The binder covers a patch of dihydrolipoyl dehydrogenase from Verrucomicrobiota made of strands, nearby loops and a little of a helix, where hydrophobic side chains lie beside charged ones. The binder is a 64-residue minibinder with three helices. All structures and binding changes here come from computational assessment of predicted interfaces, not from measurement.

Target sequence, possibly one domain of the enzyme: MGVEKAGVKTDERGFVIVDDYGRTNVGNIYAVGDVTGRMQLAHYATSQGLTVAENACKLTLQRFETVVPSVIFTIPEAASVGLTETMAKAEGRDIQIAKFRFGGLGRAVAAAETMGFVKLITDPGTDQLLGAAVVGPHATELIAELTVAVRAEITAKELAGTIHAHPTFSEAWMEAAHAVHGLCVHAPPKKR

Starting binder: QPEEIVRRLLEDQGFTAEDLRELLEDIEDEAAEAPDDEEPEEEIIELYEIAQAIAEQVRRRLQQ

In silico complex, binder last:
Amino acid sequence: MGVEKAGVKTDERGFVIVDDYGRTNVGNIYAVGDVTGRMQLAHYATSQGLTVAENACKLTLQRFETVVPSVIFTIPEAASVGLTETMAKAEGRDIQIAKFRFGGLGRAVAAAETMGFVKLITDPGTDQLLGAAVVGPHATELIAELTVAVRAEITAKELAGTIHAHPTFSEAWMEAAHAVHGLCVHAPPKKR
Amino acid sequence: QPEEIVRRLLEDQGFTAEDLRELLEDIEDEAAEAPDDEEPEEEIIELYEIAQAIAEQVRRRLQQ
């Protein structure tokens, strides 16, 4: 509405152009949320707002977050964060994939909630966790661990070596991380 | 909207068609264990609708 009168630039789709710190081309004007045309998710807009508040008050200079989980509240639940196989193919990036089915997990069996799996995407050269996906029980809660892991640039080896409480659904991540290195000999056989 | 959920799984969440085929197997296994003489709960009906949408989408991708 008034952004053009203030000299604020917009892109060809009408979104306000900002840098990674939320700054517009007008020195003391910031923008956040859907108006910027970045990820249009409520939790992302909240994160952008906190970042801009600190930057505008000149307390710190912080970048917008780039590791943002996406969730689907369906049955079964689904969630993901970071790099996907599709993105990796489009970029020509080498990746390694490891999966672990909930049917192989003691907690899931005991709870009769065995549908689905977790998936890890790693860099074969650095072992860094680049992305993760989960479909199944508690997926929208389970993704938080990998959001932290991806953001902190944790390796699959570090994840595999992290003690997870037993029996829990989150052990699926630890098991999938073991599979990255070909050490998932503890995976139960498929039901048949 | 089962078709939209499946689209989001493939396009937004980055699951592959093979991932969804594996999920479909899990859904079918759960259906085989359900008691035959009970009316299905709403949650089970939704699960079947998603399973049908998965099967259809996987079929379309294989035909291209």
């Amino acid at each position: 509405m008034g952004v053009e009168k203030a000299g604020v630039k917009t892109d060809e789709r009408g979104f306000v152009i900002v840098d990674d710190y939320g700054r517009t081309n007008v020195g003391n004007i910031y923008a956040v949320g859907d108006v910027t045309g970045r990820m249009q998710l409520a939790h992302y807009a909240t994160s952008q707002g906190l970042t801009v508040a600190e930057n505008a008050c000149k307390l710190t200079l912080q970048r917008f977050e780039t590791v943002v989980p996406s969730v689907i509240f369906t049955i079964p639940e689904a969630a993901s964060v970071g790099l996907t196989e599709t993105m990796a193919k489009a970029e020509g990036r080498d990746i390694q994939i490891a999966k672990f089915r909930f049917g192989g997990l003691g907690r899931a069996v005991a709870a009769a909630e065995t549908m689905g799996f977790v998936k890890l995407i790693t860099d074969p050269g650095t072992d860094q966790l680049l992305g993760a996906a989960v479909v199944g029980p508690h997926a929208t809660e389970l993704i938080a661990e990998l959001t932290v892991a991806v953001r902190a640039e944790i390796t699959a080896k570090e994840l595999a070596g992290t003690i997870h409480a037993h029996p829990t659904f989150s052990e699926a991540w630890m098991e999938a991380a073991h599979a990255v290195h070909g050490l998932c000999v503890h995976a139960p056989p498929k039901k048949r | 909207q089962p078709e939209e959920i499946v689209r989001r799984l493939l396009e937004d969440q980055g699951f592959t068609a093979e991932d969804l085929r594996e999920l479909l197997e899990d859904i079918e296994d759960e259906a085989a264990e359900a008691p035959d003489d009970e009316e299905p709960e709403e949650e089970i009906i939704e699960l079947y609708e998603i399973a049908q949408a998965i099967a259809e989408q996987v079929r379309r991708r294989l035909q291209q």

At the start, binder helix 1 lies against target I72 and its neighbors, and the following loop sets binder F15 against target F117, A133, V134 and V135. Helix 2 meets target K99, R101, M115 and K119, while helix 3 reaches target I75 and M115. Each step mutates the current lead, the best binder so far.

## Step 1: R8F

Problem: What does R8F in helix 1 do?

Solution: Computed binding goes down sharply. Binder R8 rests against target I72 and hydrogen-bonds to the backbone of target V71, whereas the mutant cannot be placed reliably. Phenylalanine's side chain cannot donate that bond, a plausible cause.

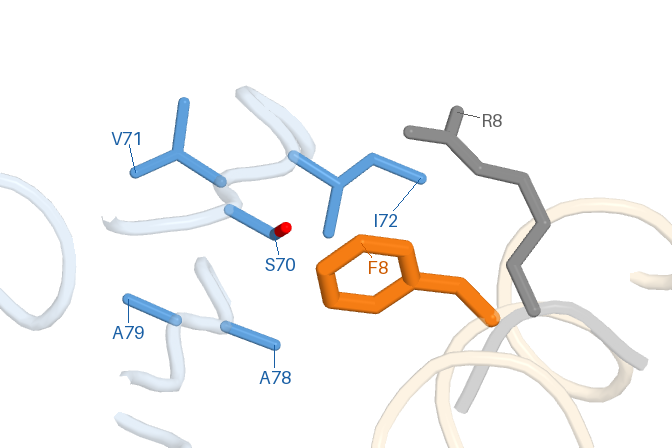
R8F near target V71 and I72, with the old side chain gray, the new one orange and target residues blue. These views use one predicted model apiece and draw its polar contacts as dashes; some don't hold up in repeat predictions, and the text doesn't count them.

## Step 2: Q13L/I54L

Problem: How does Q13L/I54L, in helices 1 and 3, fare?

Solution: Predicted binding is essentially unchanged, so neither mutation is kept. Binder Q13 hydrogen-bonds to target S70, A79 and S80. Leucine gives up those bonds but fills the site and adds target A78, so packing may compensate. Binder L23 loses target P76, and binder position 54 has no lasting contact either way.

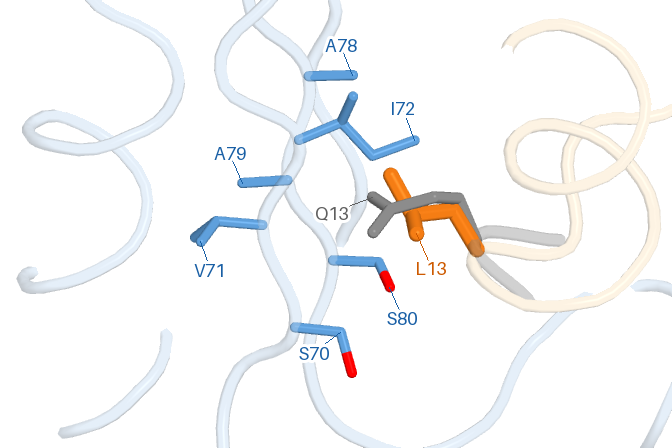
Q13L beside target S70, I72, A78, A79 and S80.

## Step 3: L9K/D26S

Problem: What follows from L9K/D26S, in helices 1 and 2?

Solution: The pair ranks far worse, with no dependable binding mode. Lysine puts a charge where binder L9 touches hydrophobic target I72, and serine removes the salt bridge from binder D26 to target R101. Either could be responsible.

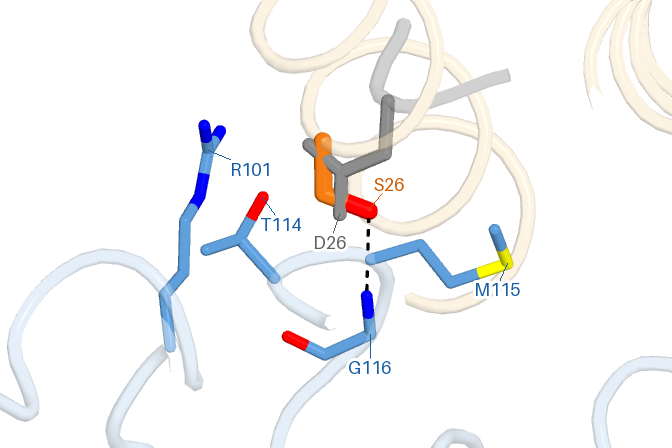
D26S near target R101, M115 and G116.

## Step 4: L9F

Problem: How does the binder respond to L9F?

Solution: The mutation is predicted to impair binding greatly. Leucine sits against target I72, but with phenylalanine the binder's placement becomes uncertain. Both are hydrophobic, so the ring may fit poorly among its present neighbors.

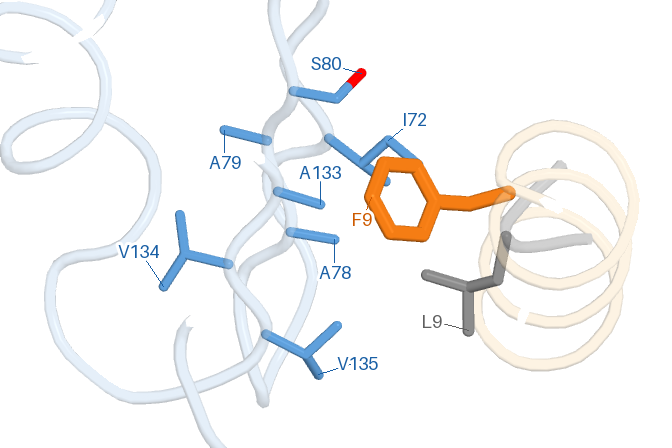
L9F near target I72, A78 and V135.

## Step 5: L9I/E46Y

Problem: Where does L9I/E46Y, in helices 1 and 3, rank?

Solution: It ranks worse. Binder Y46 settles against target I75, which glutamate only brushes, but binder I9 merely grazes target I72 and A78. Binder R8 and Q13 also lose hydrogen bonds to the target backbone. Isoleucine's branching may disturb helix 1, though its effect is not isolated.

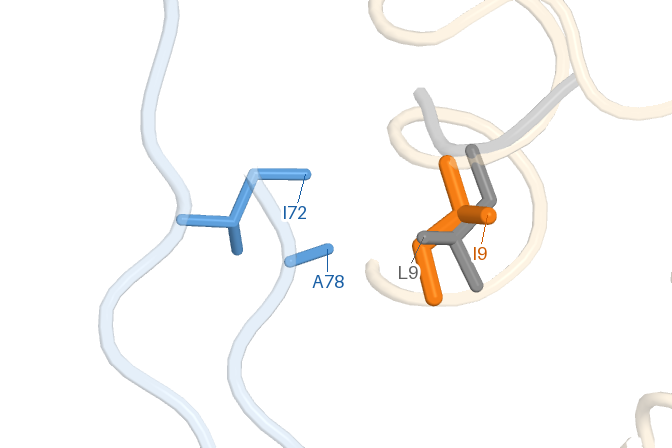
L9I beside target I72 and A78.

## Step 6: T16V/D19W

Problem: What is the effect of T16V/D19W, in the first loop and helix 2?

Solution: It is computed to be highly unfavorable, and no convincing complex emerges. In the current lead, T16 touches target E85, and binder D19 forms salt bridges with target K99 and K119. Replacing that charge with a bulky ring is a likely cost, although T16V may contribute.

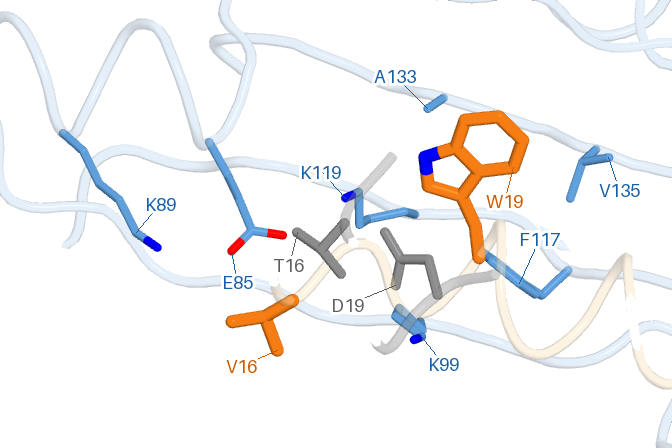
T16V/D19W laid onto the earlier pose, near target E85, K99, F117 and K119.

## Step 7: E46R

Problem: What does the charge reversal E46R do in helix 3?

Solution: Computed binding holds about level, and the starting design stays. Glutamate only skims target I75 and arginine finds no steady partner, suggesting that charge matters little here.

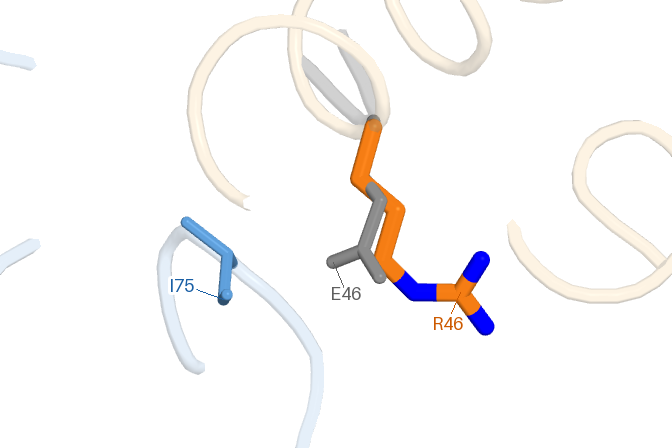
E46R near target I75.

## Step 8: F15N/E22I

Problem: How does F15N/E22I, in the first loop and helix 2, compare?

Solution: Predicted binding is greatly reduced, and the docking is unreliable. Small, polar asparagine is probably a poor substitute for binder F15 on the hydrophobic patch around target F117 and V135. E22I also removes salt bridges to target K99 and R101, so the causes cannot be separated.

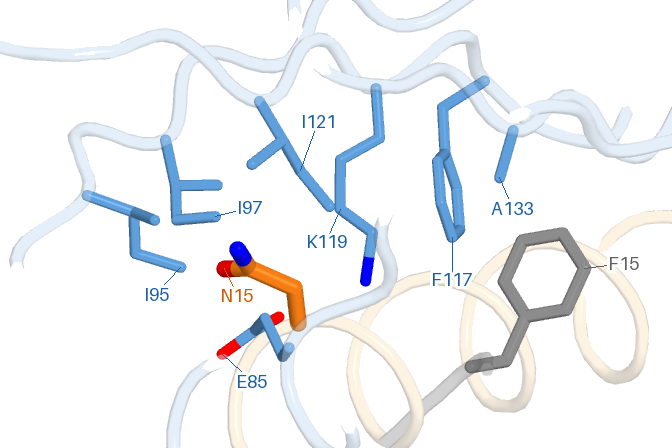
F15N laid onto the earlier pose, near target F117, K119 and A133.

## Step 9: Q13L/E38G

Problem: What happens with Q13L/E38G?

Solution: Predicted binding is improved, and this becomes the current lead. Binder L13 replaces glutamine's side-chain hydrogen bonds with packing across target S70, I72, A78, A79 and S80, while its backbone bonds to target S80. Binder loop position 38 stays off the target. Since Q13L/I54L is neutral, the partner mutation seems to matter, in a way the contacts do not explain.

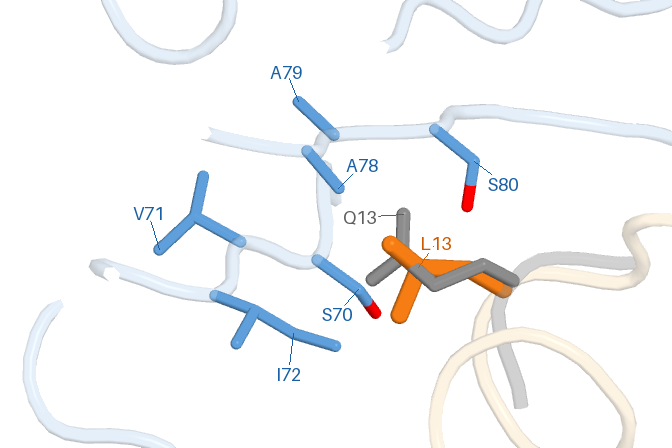
Q13L among target S70, I72, A78, A79 and S80.

## Step 10: E22M/E46R/I50L

Problem: How does E22M/E46R/I50L, across helices 2 and 3, fare?

Solution: Computed binding goes up, and all three are carried forward. Binder position 22 trades a salt bridge with target K99 for packing against target K99, R101 and F117, while binder E25 gains a salt bridge to R101. Flexible methionine may suit the aromatic ring and the hydrocarbon stems of the basic residues. Binder R46 and L50 make little contact, and binder L47 loses target I75. E22M is thus a plausible but unproven driver.

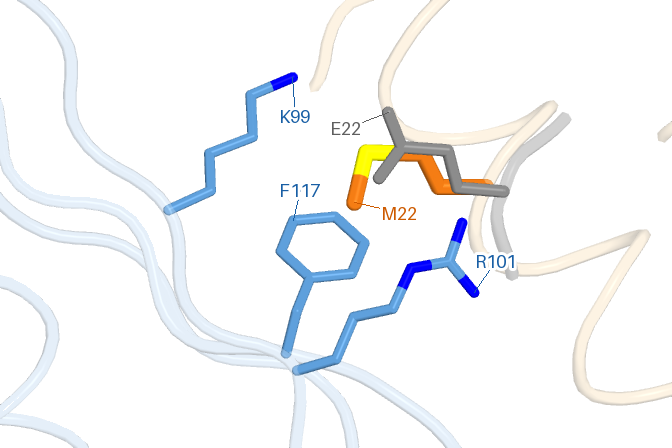
E22M beside target K99, R101 and F117.

## Step 11: E18D/E49H

Problem: What comes of E18D/E49H, in helices 2 and 3?

Solution: It ranks far worse. The shorter binder D18 loses a faint touch on target K99, and binder position 49 has no steady contact before or after. Farther away, binder I5 and R8 lose their hold on target V71, I72 and T74. The local contacts do not explain why.

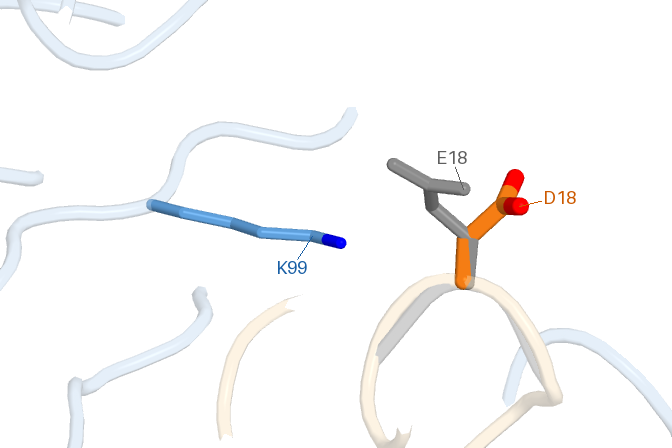
E18D near target K99.

## Step 12: A31V

Problem: What does A31V in helix 2 do?

Solution: It is computed to be favorable and joins the current lead. Neither residue steadily touches the target, so the contacts offer no explanation. An effect on the binder's own packing is one possibility.

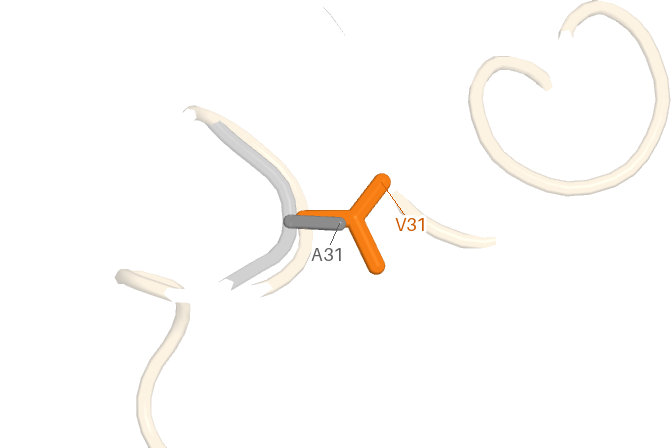
A31V, with no target residue close enough to draw.

## Step 13: D12Q

Problem: How does D12Q in helix 1 rank?

Solution: It ranks about the same and is not kept. Both side chains only graze target S70 and S80, with glutamine also brushing target V71, consistent with a peripheral position. Binder R8 loses its bond to the V71 backbone without an evident net cost.

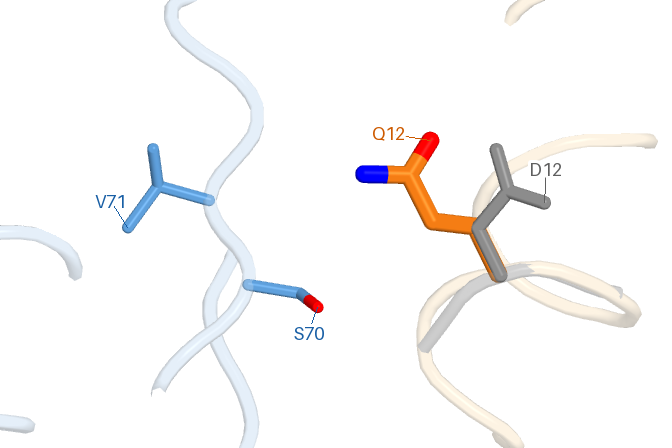
D12Q near target S70 and V71.

## Step 14: F15Y/E18I/E30D

Problem: What results from F15Y/E18I/E30D, in the first loop and helix 2?

Solution: Computed binding drops steeply, leaving no trustworthy placement. Tyrosine may bury a hydroxyl in the hydrophobic site of binder F15. However, E18I removes a charge near target K99 and E30D shortens a side chain resting on target M115, so the cause remains open.

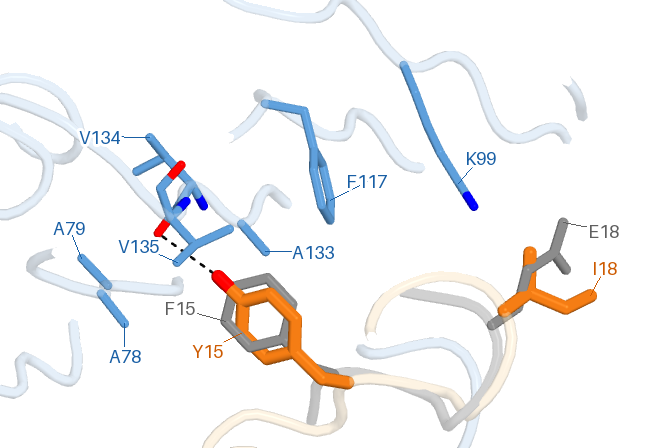
F15Y/E18I near target K99, F117, A133 and V135.

## Step 15: L47Q

Problem: What is the effect of L47Q in helix 3?

Solution: It is predicted to impair binding severely. Binder L47 lies against target M115, whereas glutamine meets target I75 instead. Binder L50 gains contact with I75, and binder E43 loses it. A polar amide probably cannot replace leucine's hydrophobic support of this helix.

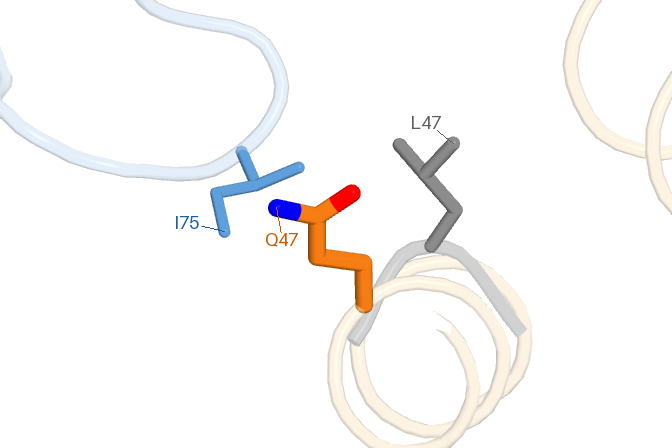
L47Q near target I75, with the old binder laid onto the new pose.

## Step 16: L9F/E43R

Problem: How does L9F/E43R, in helices 1 and 3, compare?

Solution: It ranks better and becomes the current lead. Binder F9 retains target I72 and adds target A78. Binder R43 touches target I75 as glutamate does, and binder R46 now joins it. The contrast with step 4 suggests that the ring's fit depends on context: E43R or earlier mutations, such as Q13L a helical turn away, may accommodate it.

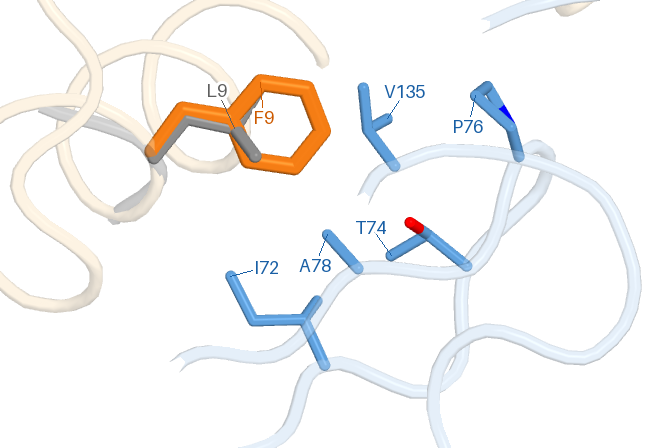
L9F near target I72, P76 and A78.

## Step 17: D12Q/E33A

Problem: What happens with D12Q/E33A, in helices 1 and 2?

Solution: Predicted binding is about unchanged, and the current lead stands. Binder Q12 now rests on target I72, where aspartate only skims target S70 and S80, and binder position 33 stays off the interface. An added contact need not bring a gain.

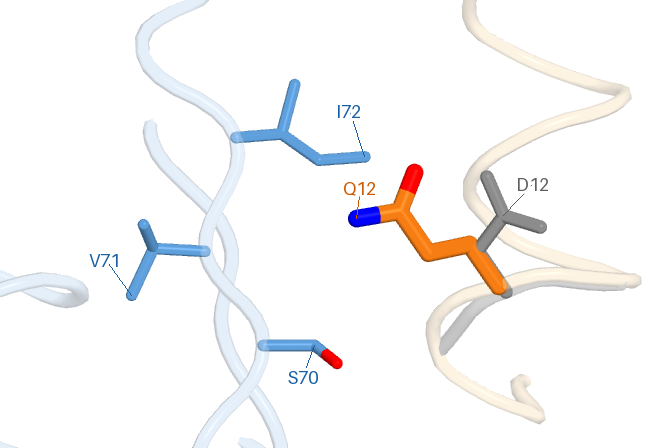
D12Q beside target S70, V71 and I72.

## Step 18: I45M

Problem: What does I45M in helix 3 do?

Solution: It is computed to be roughly neutral and is not adopted. Neither side chain makes lasting contact with the target, and both are hydrophobic, which may explain the tolerance.

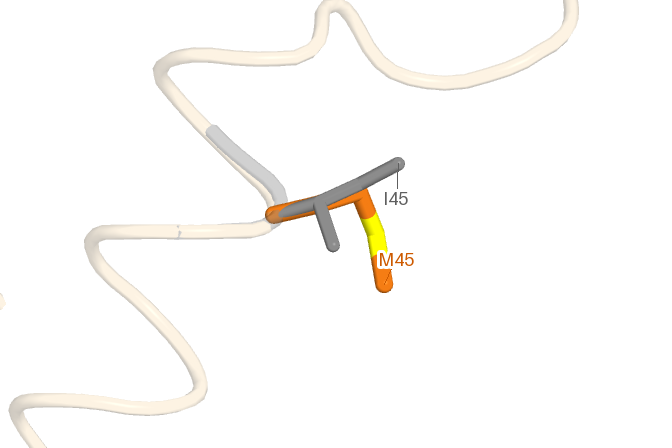
I45M, with no target residue near enough to show.

## What the target wants

The best design comes from step 16. It carries L9F/Q13L/E22M/A31V/E38G/E43R/E46R/I50L and ranks far better than the start, with a confidently predicted interface.

Final binder: QPEEIVRRFLEDLGFTAEDLRMLLEDIEDEVAEAPDDGEPEERIIRLYELAQAIAEQVRRRLQQ

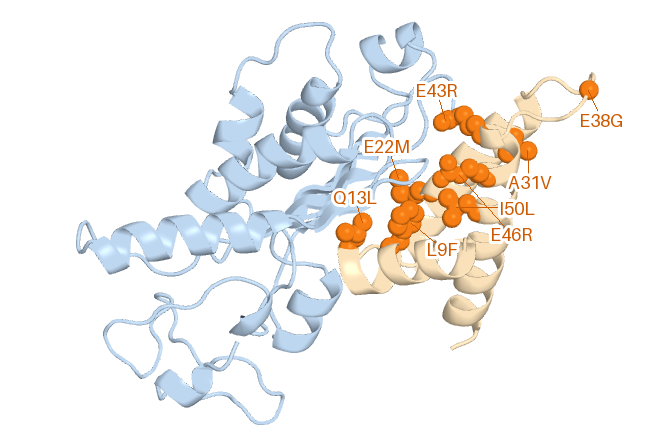
The final complex, with the target pale blue, the binder pale orange and side chains that differ from the start as orange spheres.

The predictions favor hydrophobic cover for the target's strands: binder F15 on target F117, A133, V134 and V135, and binder F9 and L13 around target I72 and A78. Phenylalanine at position 9 is favored only in the later background. Binder M22 suits the surface of target K99, R101 and F117, while binder L23, I27 and L47 gather around target M115. Leucine at 47 and arginine at binder position 8 each have support from a single mutation.

Beside this packing, the favored design keeps acidic partners for the target's basic residues: binder D19 for target K99 and K119, and binder E25 and D26 for target R101. Binder positions 12, 45 and 46 appear more tolerant, while valine at 31 helps without steady target contact.

The predictions disfavor R8F and L47Q directly. Less certainly, because the mutations come in combinations, they argue against lysine or isoleucine at binder position 9, added polarity at 15, loss of the acids at 19 and 26, and the E18D/E49H pair.